User: The target is the lipid A acyltransferase PagP from Legionella pneumophila: AAETTSNPCSRWISFLKPVCQRIHQTWTEGHDDMYFSGYAWHNRYVYSNEKIKSYNETAWGGGLGKSLFDEKGNWHGLYAIAFLDSHRHLEPAVGYAYLKTASVNKDLKAGLGYSVLVTSRVDYDNVPIPGALPWAALFYKRITIAATYIPGSSREGHENGNVLYMLGKISL
The starting design is a 73-residue minibinder: DEEDEAELRAALIIASSLKIAVKKKSGLDPEFVRKVKESADKIEEAVEKGDVEGAKSAYQEAIAILIEYALNN

Co-folded model of the target and the binder:
Amino acid sequence: AAETTSNPCSRWISFLKPVCQRIHQTWTEGHDDMYFSGYAWHNRYVYSNEKIKSYNETAWGGGLGKSLFDEKGNWHGLYAIAFLDSHRHLEPAVGYAYLKTASVNKDLKAGLGYSVLVTSRVDYDNVPIPGALPWAALFYKRITIAATYIPGSSREGHENGNVLYMLGKISL
Amino acid sequence: DEEDEAELRAALIIASSLKIAVKKKSGLDPEFVRKVKESADKIEEAVEKGDVEGAKSAYQEAIAILIEYALNN
């Protein structure tokens, strides 16, 4: 697609402009990423064994993204992925993640933060569902292993969420 | 069947992502690009045959190629 270098953030509310500018920077200057989904661990302390056997935990899928480490060494990522959910329906998600990082050694960084995203589910007629989820990750050279926890709702805590979702990423 | 269709759609998204990723990026080692494209083609061929196991095998091959790249570059 054709791209312009205009400043799309000029009309944003003043206190949101830095966030918009960082997203724009990630899109235009970020490294190309390839995402792989891996495993969806349903919380054994919440769900019965029978329930877990009914769920799909092999969360097959993939996607693409853009990411960078900022001047403080913290990680910013934009992603568009699609993966099989607990009921083997393909669930797309588009989002932005911010992780504060610390170096464990010269090749390994650890990160903790969150992602904001929009997803859709067939169960809800594919309407957009916004969300925010905690993320943790390990960065080793061009490889990232990330995990996010999808909490249960207060109304549906035994039937939805309570899943530790793990995925991989390779930076090109 | 319905379960296979979901797996095959996921496989097709993976194959498309692989091809887009290596096509848009300049400066990649041509041999790496060739290997990734070959793996993506194998995934697509398996999808055309309805062969979920073949698609998973080709996906694993693609992951191995990407990991080797990531560790050596």
Where does it sit?

Advisor: Mainly helices 1 and 3 lie across the target's strands. Helix 1 runs from target R88 past L84 and W60 to M34, while helix 3 reaches from target W60 past F36 to R142 and L172. The structures and the binding outcomes drawn from them are computed, not measured.

User: Call the best design so far the parent. What happens to binding with A11->M?

Advisor: Predicted binding stays level, so the parent stands. In helix 1, methionine meets target W60 just as alanine does. Binder E7 and I14 lose touch with that ring, so the longer side chain may merely trade contacts.

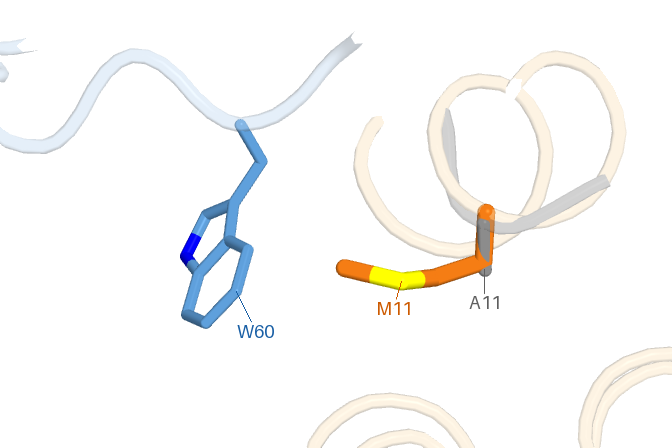
A11->M beside target W60, with the old side chain gray, the new one orange and the target blue. Dashes in these pictures mark polar contacts in a single prediction; the text counts only contacts that most of the models share.

User: Is the Y69->W mutant worth pursuing?

Advisor: Yes, it is predicted to bind slightly better and becomes the parent. Either ring at this helix 3 position rests against target R142 and L172, so the contacts don't explain the small gain.

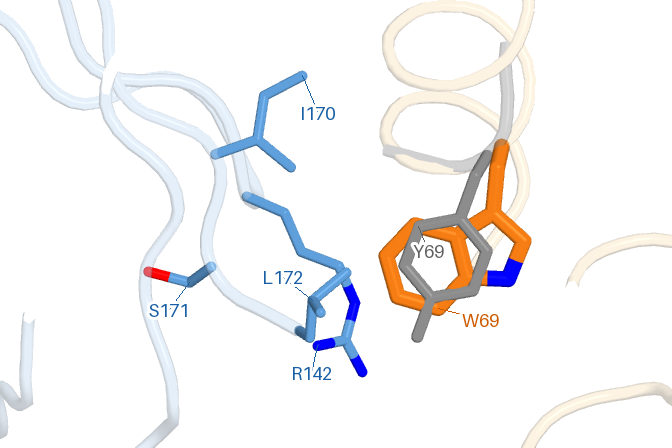
Y69->W with target R142, I170, S171 and L172.

User: Is Q60->Y a neutral change?

Advisor: Yes, it is modelled as neutral and is not kept. The helix 3 glutamine has no lasting contact with the target, and tyrosine only grazes target T58, probably burying too little surface to matter.

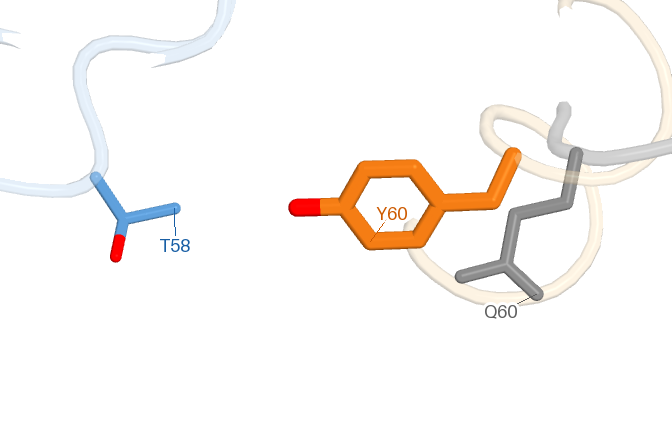
Q60->Y with target T58.

User: Does A10->V + W69->Y outperform the parent?

Advisor: Yes, it is predicted to bind better and becomes the parent. Binder position 69 returns to tyrosine with the same partners, leaving A10->V as the only difference from the start. In helix 1, alanine touches target W60 and L84, and valine also reaches F83. Its branched side chain plausibly fills this hydrophobic patch more fully.

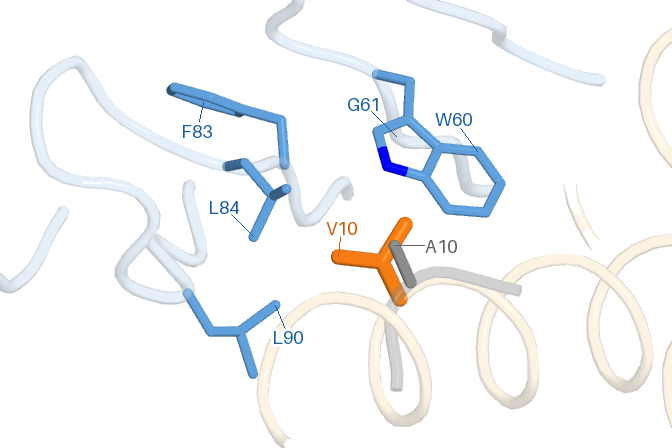
A10->V with target W60, G61, F83, L84 and L90.

User: What happens when the binder carries E7->H + Y59->N?

Advisor: Expected binding stays level, and neither substitution is kept. In helix 1, histidine touches target W60 and L84 but lacks glutamate's salt bridge to R88. In helix 3, asparagine hydrogen-bonds to target W60, giving up tyrosine's contact with F36 and its bonds to the S37 and G61 backbone. Gains may offset losses.

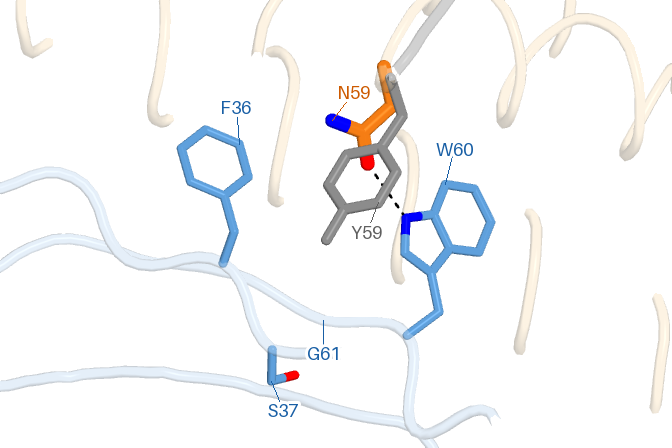
Y59->N with target F36, S37, W60 and G61.

User: Is A55->M worth pursuing?

Advisor: Not for binding, which is predicted to be unchanged, so alanine stays. Methionine extends from helix 3 onto target W60, which alanine only brushes. Binder E7 loses its hydrogen bond to that tryptophan, however, perhaps cancelling any benefit.

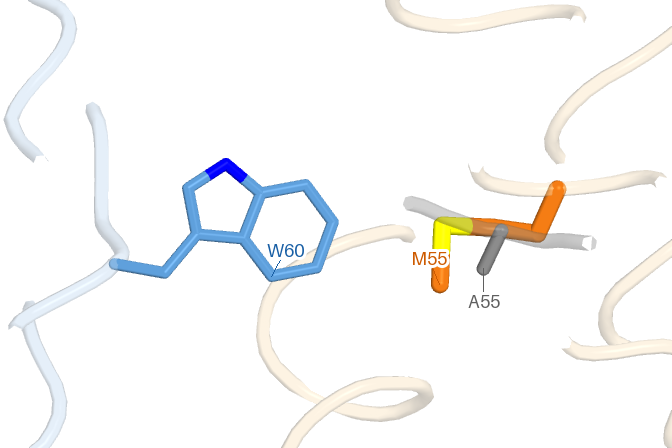
A55->M with target W60.

User: Is A6->N neutral for binding?

Advisor: Yes, it is computed to be neutral, and the parent stands. This helix 1 position exchanges a contact with target H89 for a hydrogen bond to the backbone of target R88. Such bonds compete with water, which may explain the lack of gain.

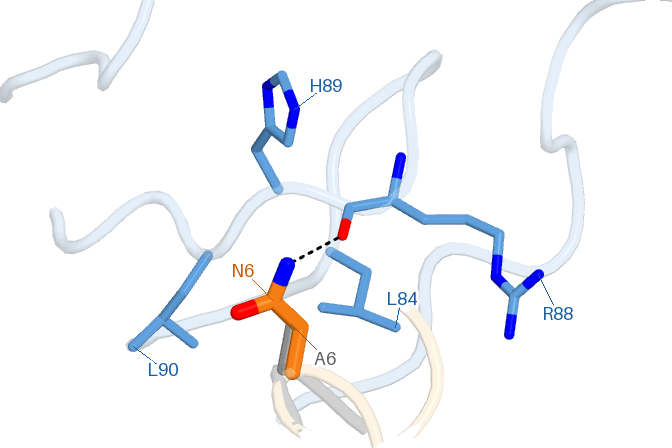
A6->N with target L84, R88, H89 and L90.

User: With binder V10 in place, does Y69->W outperform the parent?

Advisor: No, their predicted binding is alike, so tyrosine stays. Tryptophan keeps target R142 and L172 and adds I170, but binder S17 and L18 lose target M34. Its earlier slight advantage does not carry over to this parent.

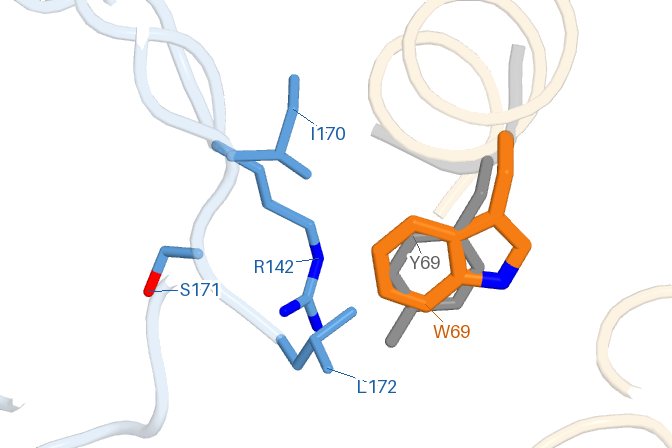
Y69->W with target R142, I170, S171 and L172.

User: What does L18->F do to binding?

Advisor: Predicted binding improves, and this mutant becomes the parent. Both side chains reach from helix 1 to target M34, but aromatic rings often pair well with methionine sulfur. Binder V22 also gains target M34, binder L28 gains target L172, and binder V10 gains target L90. The benefit may therefore include better overall seating, despite a lost hydrogen bond from binder K25 to target L172.

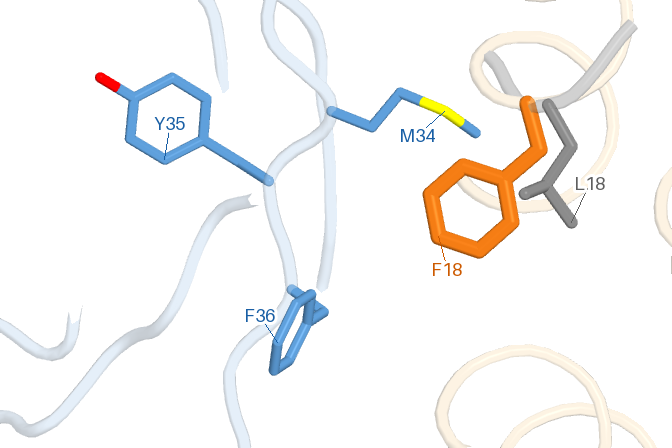
L18->F with target M34, Y35 and F36.

User: Is E7->H worth pursuing alone?

Advisor: Not for binding, which is modelled as unchanged, so glutamate stays. Histidine gives up the salt bridge to target R88 and the hydrogen bond to W60, bonding instead to the side chain and backbone of target T58. The two polar arrangements seem comparable.

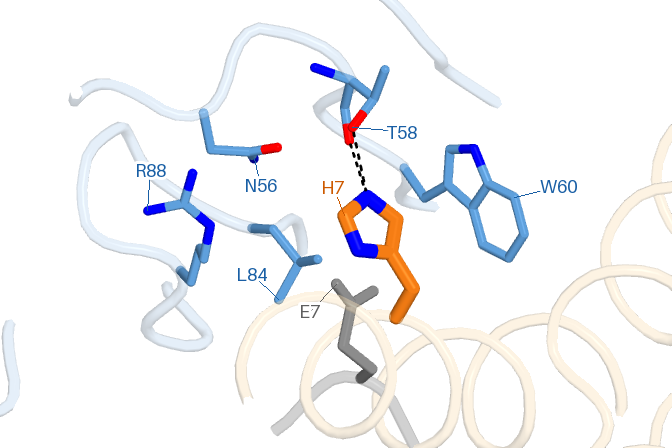
E7->H with target N56, T58, W60, L84 and R88.

User: Is A70->G a neutral substitution?

Advisor: Yes, it is predicted to be neutral and is not carried forward. Near the end of helix 3, alanine nestles against target R142, I143 and I170. Glycine loses that packing but forms a backbone-to-backbone hydrogen bond with target R142, which may compensate.

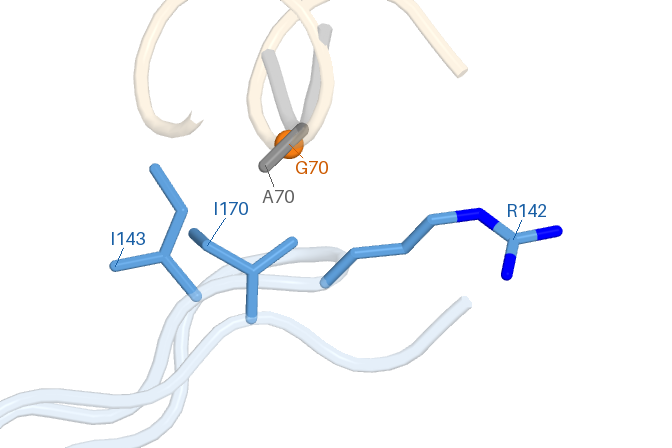
A70->G with target R142, I143 and I170.

User: Does the L28->W mutant outperform the parent?

Advisor: No, it is predicted to bind far worse, so leucine stays. Either side chain in this binder loop touches target L172. With tryptophan, binder K25 swaps its packing against that residue for a hydrogen bond, and binder V22 loses target M34. The bulky ring may unsettle its neighbours, though the contacts don't fully explain so large a drop.

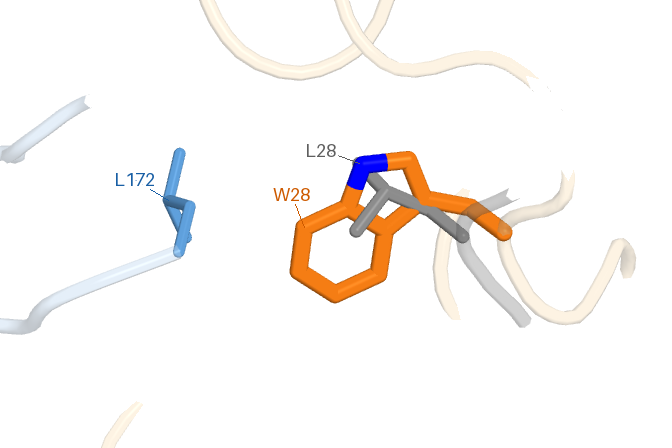
L28->W with target L172.

User: What happens to binding with A6->N + Y59->N?

Advisor: It is expected to stay level, leaving the parent in place. Binder A6 only skims the target, whereas N6 bonds to the backbone of target R88. Binder N59 retains target W60 but loses F36 and the backbone bonds to S37 and G61. Binder I67 picks up target F36, possibly covering for the missing ring.

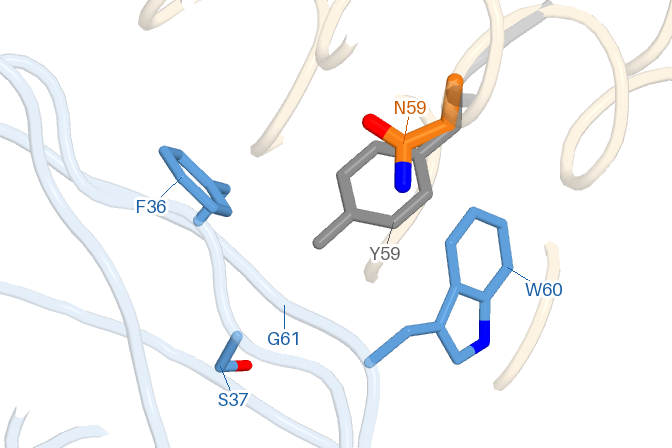
Y59->N with target F36, S37, W60 and G61.

User: Is the D4->L mutant worth pursuing?

Advisor: Not for binding; the prediction is unchanged and aspartate stays. Early in helix 1, aspartate forms a salt bridge with target R88, while leucine finds no stable partner. Binder E7 loses its bridge too, so neither bridge appears essential.

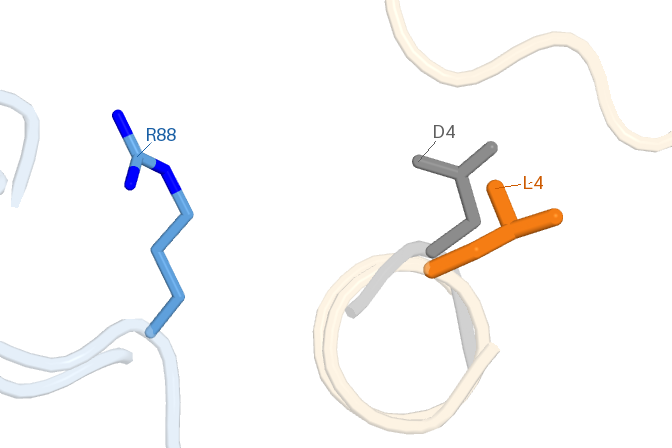
D4->L with target R88.

User: Is E3->W neutral?

Advisor: No, it is predicted to be detrimental and is dropped. Tryptophan still lies against target R88 from helix 1, but cannot replace glutamate's salt bridge, and binder D4 loses its bridge as well. Weaker charge pairing is a likely cause, although the ring's bulk could contribute.

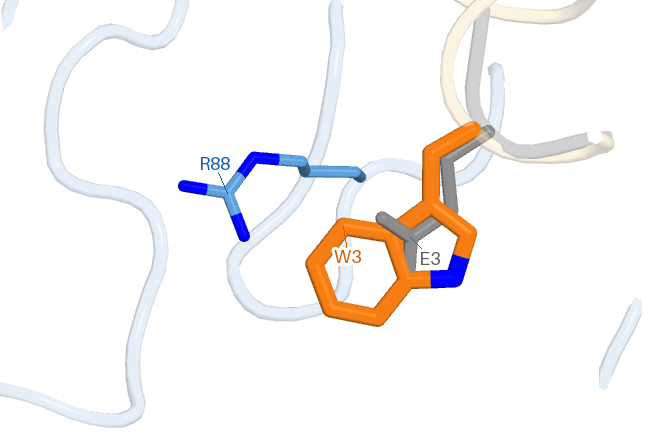
E3->W with target R88.

User: Does L66->I outperform the parent?

Advisor: No, its computed binding is worse, so leucine stays. Both isomers reach from helix 3 to target M34 and I170. Isoleucine branches nearer the backbone, which suits a helix less well and may shift nearby packing: binder V22, Y69 and A70 lose target M34, L172 and R142, respectively.

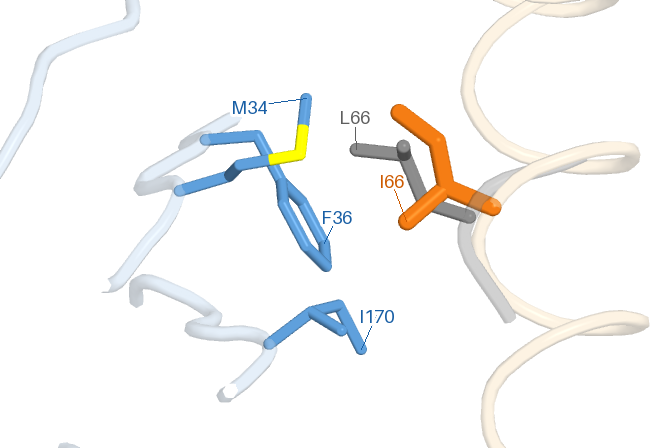
L66->I with target M34, F36 and I170.

User: Which design comes out best overall?

Advisor: The one carrying A10->V + L18->F, with a confidently modelled interface and far better predicted binding than the start: DEEDEAELRVALIIASSFKIAVKKKSGLDPEFVRKVKESADKIEEAVEKGDVEGAKSAYQEAIAILIEYALNN

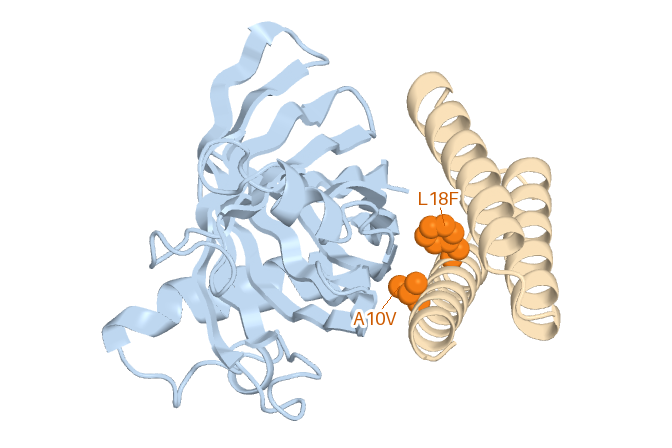
The whole final complex, with the target pale blue, the binder pale orange and the side chains that differ from the start as orange spheres.

User: What does this target want from a binder?

Advisor: The predictions favor closely fitted hydrophobic side chains along its strands: a small branched one at binder position 10 against target W60, F83, L84 and L90, and an aromatic one at binder position 18 against target M34. They also favor keeping binder L28 by target L172, binder L66 by target M34 and I170, and the acidic binder E3 by target R88.

They argue against tryptophan at binder positions 3 and 28, and isoleucine at 66. Adding methionine around target W60 or exchanging one polar contact for another brings no predicted gain.